The target is a fimbrial protein from Xanthomonadaceae.

Target sequence: MFLTASVLIAMSGPADALQWFSGRVTSIEATYMPARIPFRLSEGNTACPIGKALNWANPSVDNNKAIYAALMTSLTTGKRINFVIEDNDVTCTGRFIYLED

Starting minibinder: SDHNPEEQLEEIKKMSKKELKEFAAWLKAMIKLMKGAIKGKQKELKRLQKSGDKSKKALKEMKELKMQIKGTKNFLKDLKLNYKAYMAQINS

In silico complex, binder last:
């Protein structure tokens, strides 16, 4: 077994593919603010099944506050959100997030 | 919730007094908003219950209101815990 095969796999480049799913926010954890926002949606996908915590974390506190407000809007109104992750990212860390009508 | 007291404390210790006070004020504003949201949804639920409307639409709306109230109350509990932690650090 040679490390050269591992290097070639690493050189395959980053996946640019994204996955998304939508749902209503069912829970938000407030105790990790401002650094990160764990939350859950009413639906999921293979990487992030229902019940698994989803995460938003941005070095900007203002960005985190804005996302927190969007999540609170879904929680209180039942509006759906669209949650976008890197393809099969089992850490369920959001790349993009937006409210749907 | 998966509250982790050590992680929460580590985040709070990283913050300056100014940052703590600004964020605590923001948490207090969010607590007020969530209390208002709960009250408004409870009022709407009571209105539907008193109406006697048993249509599928009304029953679905009442179910959705109940779920939203429950979720918002759980979130409000976490907000209050976090606010208390910030105030304890500010006053230490």
């Amino acid at each position: 077994m040679f490390l050269t095969a591992s290097v070639l796999i690493a050189m395959s480049g980053p996946a640019d593919a994204l996955q998304w799913f939508s749902g209503r926010v069912t829970s938000i954890e407030a105790t990790y603010m401002p650094a990160r926002i764990p939350f859950r949606l009413s639906e999921g996908n293979t990487a992030c099944p229902i019940g698994k915590a989803l995460n938003w974390a941005n070095p900007s506190v203002d960005n985190n506050k804005a996302i927190y407000a969007a999540l609170m809007t879904s929680l209180t109104t039942g509006k759906r959100i669209n949650f976008v992750i890197e393809d099969n990212d089992v850490t369920c860390t959001g790349r993009f997030i937006y409210l749907e009508d | 919730s998966d509250h982790n007291p050590e992680e929460q404390l580590e985040e709070i210790k990283k913050m300056s007094k100014k940052e703590l006070k600004e964020f605590a004020a923001w948490l207090k504003a969010m607590i007020k908003l969530m209390k208002g949201a709960i009250k408004g949804k409870q009022k709407e639920l009571k209105r539907l219950q008193k109406s006697g409307d048993k249509s599928k639409k009304a029953l679905k709306e009442m179910k959705e209101l109940k779920m939203q109230i429950k979720g918002t109350k759980n979130f409000l509990k976490d907000l209050k815990l976090n606010y208390k932690a910030y105030m304890a650090q500010i006053n230490s």

The structures are computer models, and every binding outcome is a prediction drawn from them rather than a measurement.

Our first trial is M34A, in the binder's second helix, and predicted affinity holds steady. Methionine lies against the target's M72 and T76, whereas alanine only grazes M72. The long side chain seems dispensable, though a new contact between binder Q8 and target T31 may compensate. The starting design remains the parent sequence, the best so far, on which the next change is made.

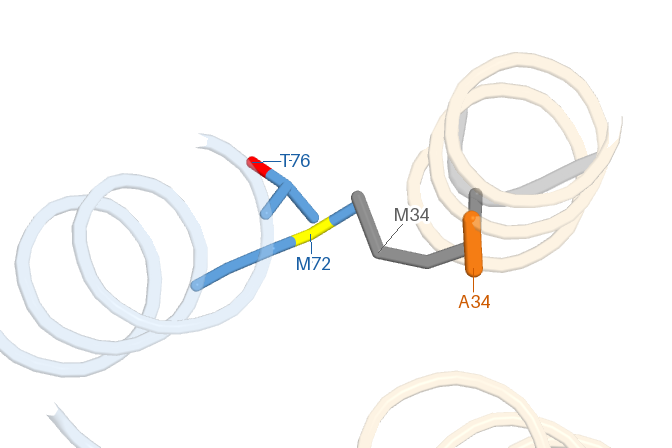
M34A beside target M72 and T76, with the old side chain gray, the new one orange and target residues blue. These views use one predicted model apiece and draw its polar contacts as dashes; only those that persist from model to model count as bonds in the text.

With M30Q, a turn earlier in that helix, predicted affinity increases. Both side chains touch the target's M72, and binder Q8 again reaches target T31. Glutamine keeps much of methionine's length but has a polar tip, which may suit a partly exposed site. Q30 enters the parent sequence.

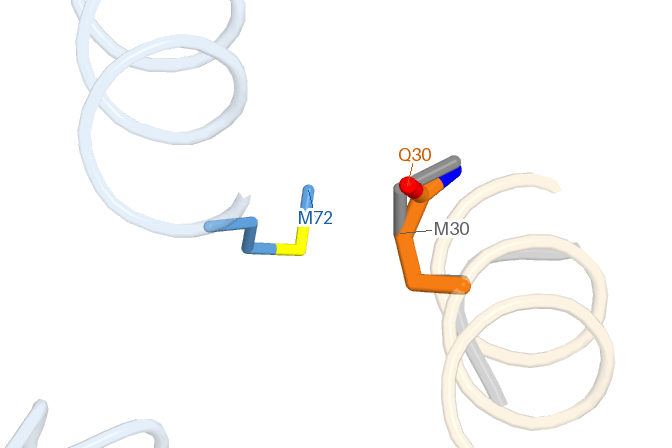
M30Q with the target's M72.

Farther along the second helix we try K41N. Predicted affinity increases, and we carry the change forward. Lysine and asparagine each make a hydrogen bond to the backbone of target T76, so perhaps a shorter, neutral side chain provides it with less flexibility to lose. Elsewhere, binder L79 shifts from target Y68 to M33, which may also matter.

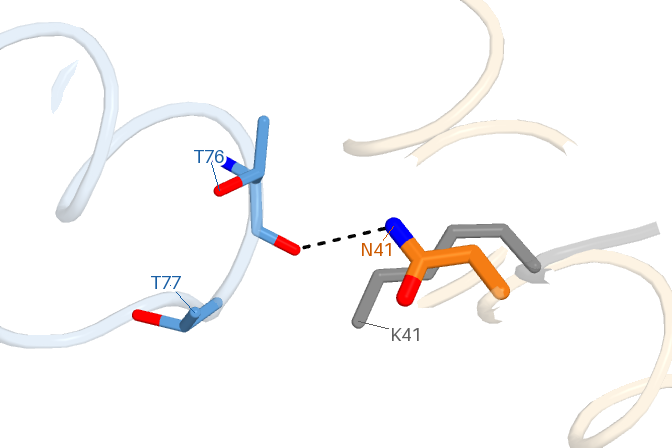
K41N near target T76 and T77.

Back at binder position 34, M34D decreases predicted affinity sharply. Aspartate still meets the target's M72 but loses T76, and binder Q30 moves from target M72 to Y68. Since alanine is tolerated here, lost bulk is an unlikely explanation. More probably, a negative charge is costly to strip of water beside a nonpolar methionine. We keep M34.

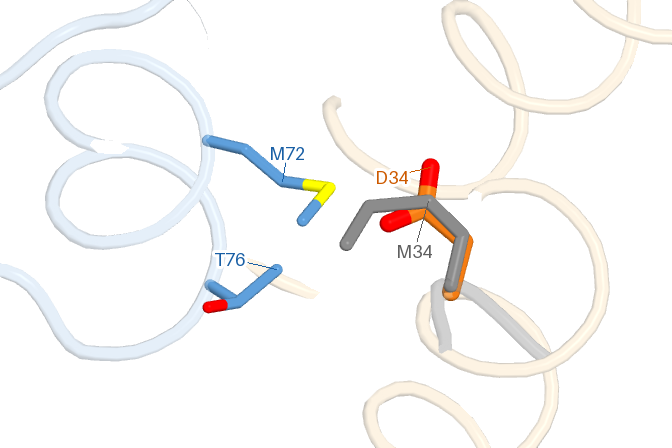
M34D alongside target M72 and T76.

In the binder's third helix, the change is Q68T, and predicted affinity decreases. Glutamine rests against target T77; threonine touches T76 instead and forms a hydrogen bond with target R24. So a new hydrogen bond does not guarantee a gain. Threonine's shorter reach, or its poorer fit to a helix, may outweigh it. Q68 stays.

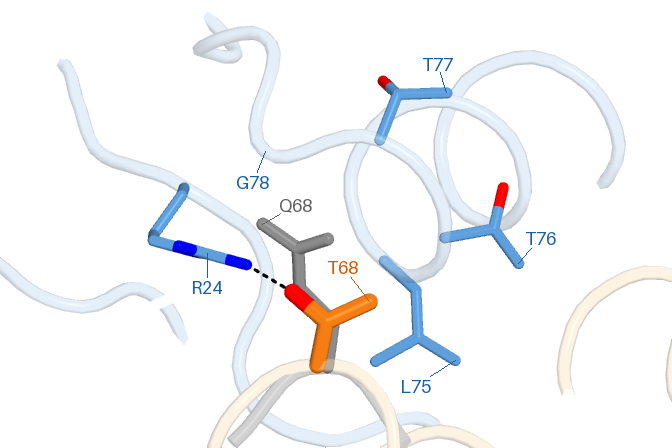
Q68T among target R24, L75, T76, T77 and G78.

H3F, in the binder's opening loop, leaves predicted affinity about the same. Histidine only skims the target's E29, T31 and Y32, and phenylalanine just brushes Y32. Neither ring appears engaged enough for its chemistry to matter, and the parent sequence keeps H3.

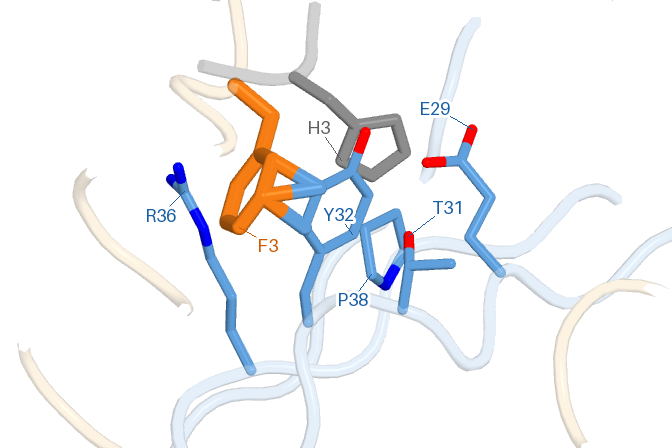
H3F with target E29, T31, Y32, R36 and P38.

When we make A37L in the second helix, predicted affinity decreases. Either residue contacts the target's T76, but with leucine, binder Q30 loses target M72 and binder L79 loses target M33. The branched side chain may nudge the helices out of their preferred seating, so we stay with A37.

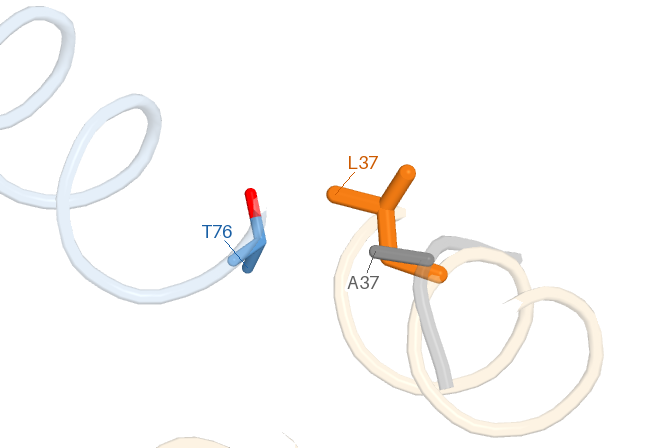
A37L next to target T76.

Now take N4V, in the opening loop. Predicted affinity increases substantially. Asparagine's backbone hydrogen bond to target Y32 gives way to a valine contact with target T31. Around it, binder P5 settles against target T31 and Y32, and binder Q8 forms a hydrogen bond to the backbone of target M33, while binder E11 leaves target A35. The benefit plausibly comes from this whole segment repositioning. V4 joins the parent sequence.

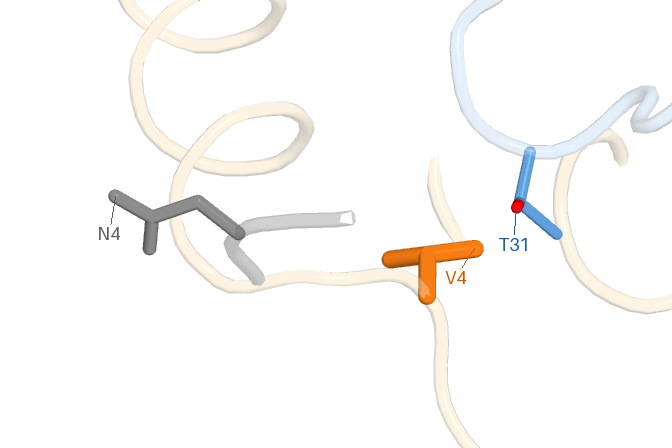
N4V beside target T31, with the old binder laid onto the new pose.

The next trial, W26Q in the second helix, brings a large decrease in predicted affinity. Tryptophan spans the target's M33, K65 and Y68, while glutamine scarcely reaches K65. Binder F75 and L79 also lose target M33. The broad ring probably anchors this largely nonpolar patch, and a new salt bridge from binder E64 to target R24 does not make up for it. We retain W26.

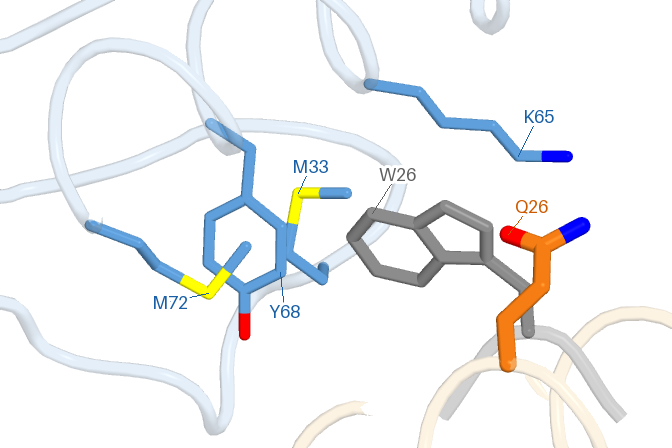
W26Q facing target M33, K65, Y68 and M72.

For N82R, in the third helix, predicted affinity decreases steeply. Asparagine makes hydrogen bonds to the target backbone at A30 and M33. Arginine bonds at T31 and M33 and still touches A30, but binder V4 loses target T31, and binder P5 and E7 lose target Y32. The longer, charged side chain may displace the binder's opening segment. N82 remains.

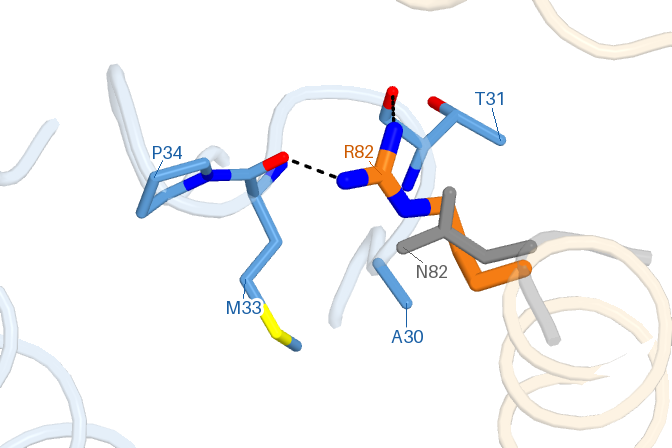
N82R with target A30, T31, M33 and P34.

One turn earlier, D78N makes little difference to predicted affinity. Aspartate and asparagine are similar in shape, and both sit against the target's A30 and T31. That suggests the negative charge is not essential here. The parent sequence continues with D78.

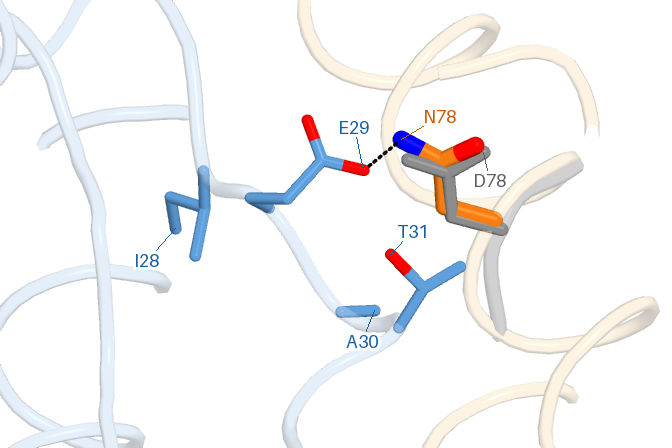
D78N along target I28, E29, A30 and T31.

We return to the opening loop for P5F, where predicted affinity decreases. Proline touches target T31 and Y32, but phenylalanine keeps only T31. Binder V4 also comes off target T31, and binder E7 off target Y32. The large ring seems to disturb its neighbors' fit, and we keep P5.

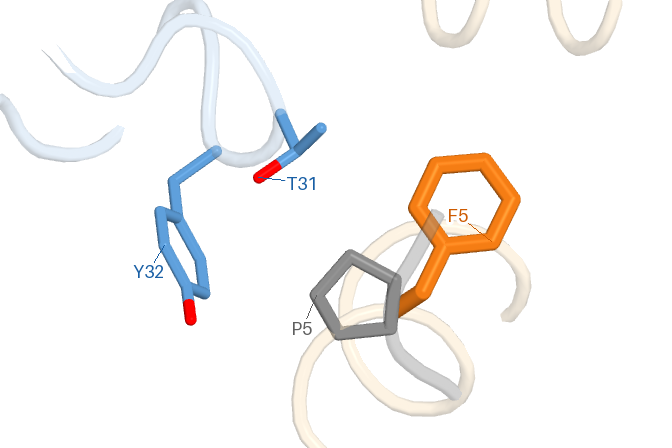
P5F near target T31 and Y32.

With F23L, in the second helix, predicted affinity is essentially unchanged. Phenylalanine reaches the target's M33, P34, V61 and K65, whereas leucine meets only P34. Binder L27 picks up target M33, which may offset part of the loss. F23 stays in the parent sequence.

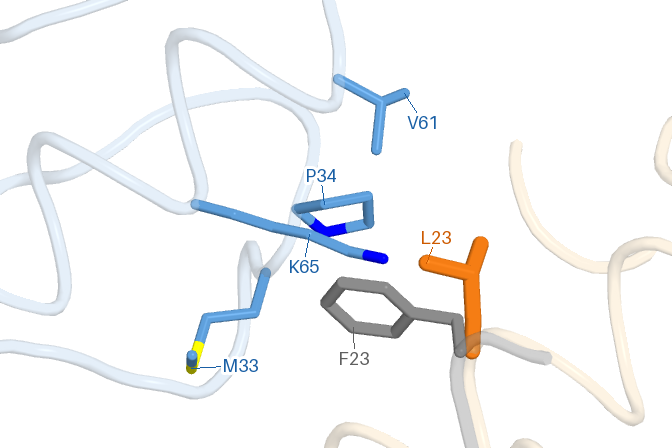
F23L among target M33, P34, V61 and K65.

The same substitution in the third helix, F75L, increases predicted affinity. Phenylalanine contacts target I28, A30, M33, M72 and the target's own L75. Leucine keeps target I28 and L75 and adds Y68. Meanwhile, binder Q30 gains target Y68, binder T72 gains target T76, and binder D78 forms a hydrogen bond to the backbone of target A30. A smaller hydrophobic residue may let the helices settle more snugly. We adopt this change.

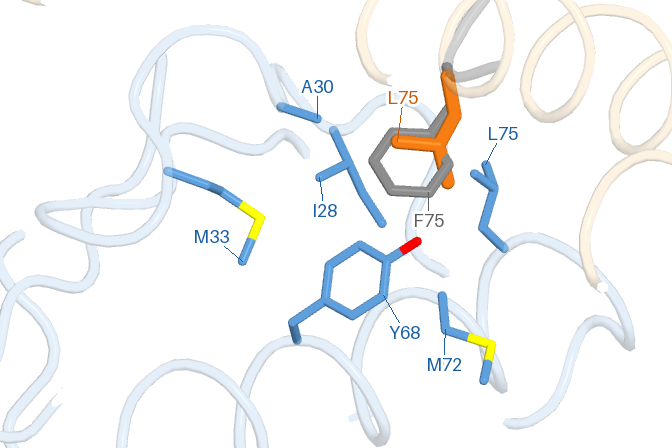
Binder F75L with target I28, A30, M33, Y68, M72 and L75.

Earlier in that helix we try Q68K, and predicted affinity stays level. Glutamine now touches target T76 and T77; lysine keeps T77 and makes a hydrogen bond to its backbone, while binder T72 loses target T76. Taken with the threonine result, this suggests that a long side chain able to reach T77 suits the position. We continue with Q68.

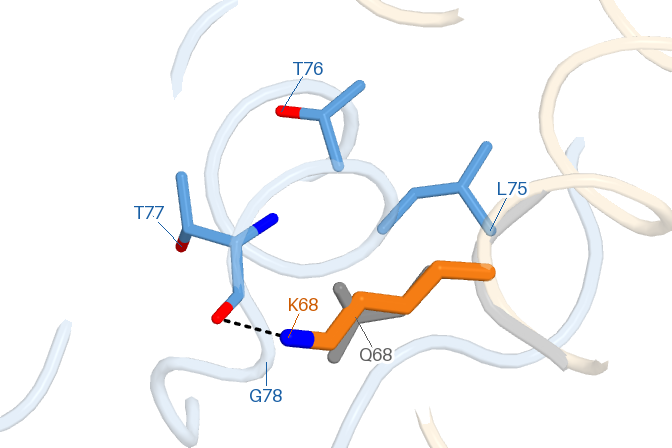
Q68K beside target L75, T76, T77 and G78.

A37E, in the second helix, has no appreciable effect on predicted affinity. Glutamate meets target T76 as alanine does, although binder M34 loses its contact there. Size alone therefore seems not to explain the leucine result; glutamate may be able to turn its charged end toward water. The parent sequence retains A37.

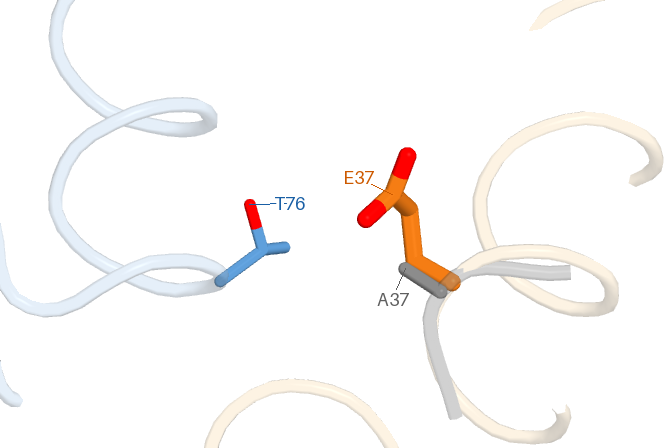
A37E with the target's T76.

Next comes D78F in the third helix, and predicted affinity decreases greatly. Phenylalanine still touches target A30, but gives up aspartate's hydrogen bond to that backbone and its contact with target T31. Given that asparagine is tolerated, the site appears to prefer a compact polar group to a bulky ring. D78 stays.

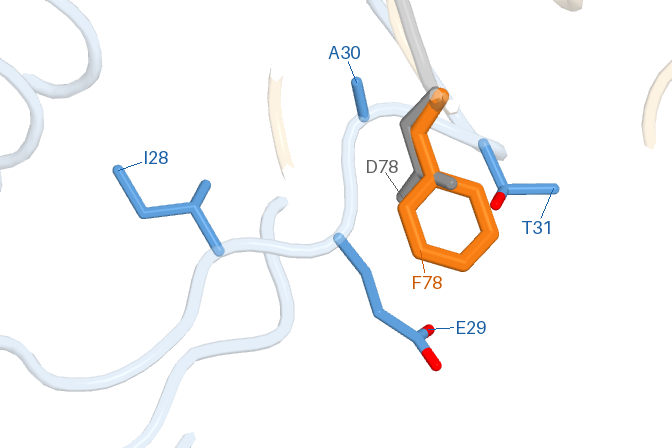
D78F along target I28, E29, A30 and T31.

After F23I, in the second helix, predicted affinity is much as before. Isoleucine keeps target P34 and loses phenylalanine's contacts with target M33 and K65, with nothing gained elsewhere. As with leucine, the ring's extra reach appears to add little. We leave F23 in place.

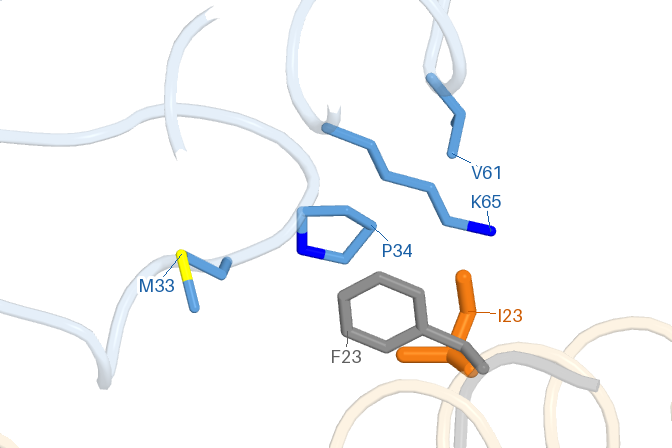
F23I near target M33, P34, V61 and K65.

In the opening loop, P5S leaves predicted affinity about where it is. Proline lies against target T31 and Y32, while serine makes only glancing contact with Y32. A new hydrogen bond from binder Q8 to the backbone of target T31 may compensate, and a small residue seems easier to accommodate than phenylalanine. P5 is retained.

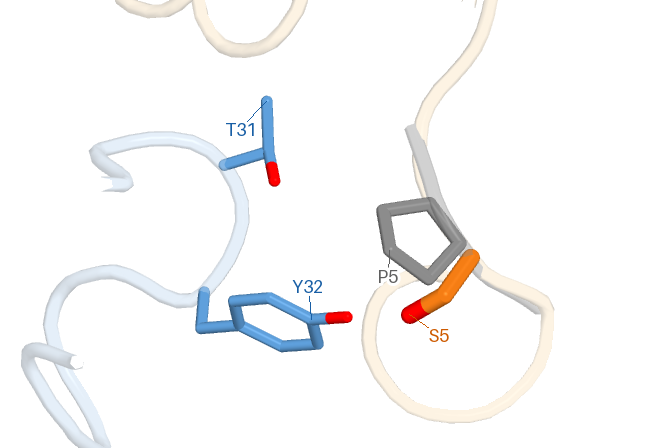
P5S beside target T31 and Y32.

The best variant in this series carries N4V, M30Q, K41N and F75L. Its predicted affinity is far higher than the starting design's, and its interface is modeled with confidence.

Final sequence: SDHVPEEQLEEIKKMSKKELKEFAAWLKAQIKLMKGAIKGNQKELKRLQKSGDKSKKALKEMKELKMQIKGTKNLLKDLKLNYKAYMAQINS

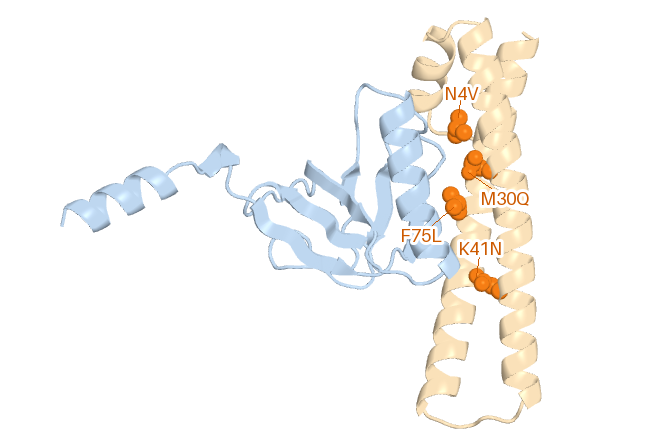
The whole final complex, with the target pale blue, the binder pale orange and side chains that differ from the start as orange spheres.

So what does this target want from a binder? Against the target surface formed by I28, M33, K65, Y68 and L75, the predictions favor a broad tryptophan ring at binder position 26 and leucine over phenylalanine at binder position 75, with glutamine nearby at 30.

Where the target offers its backbone, they favor compact polar side chains: asparagine at binder 41 for target T76, aspartate or asparagine at binder 78 beside target A30, and asparagine at binder 82 for target A30 and M33. Along target T31 and Y32, they favor valine at binder 4 followed by a small residue, proline or serine. Binder 68 does best with a long polar side chain reaching target T77, while binder positions 3 and 23 tolerate the hydrophobic replacements tried.

On the binder, the predictions argue against aspartate at 34, leucine at 37, threonine at 68, arginine at 82, phenylalanine at 5 or 78, and trading the ring at 26 for glutamine.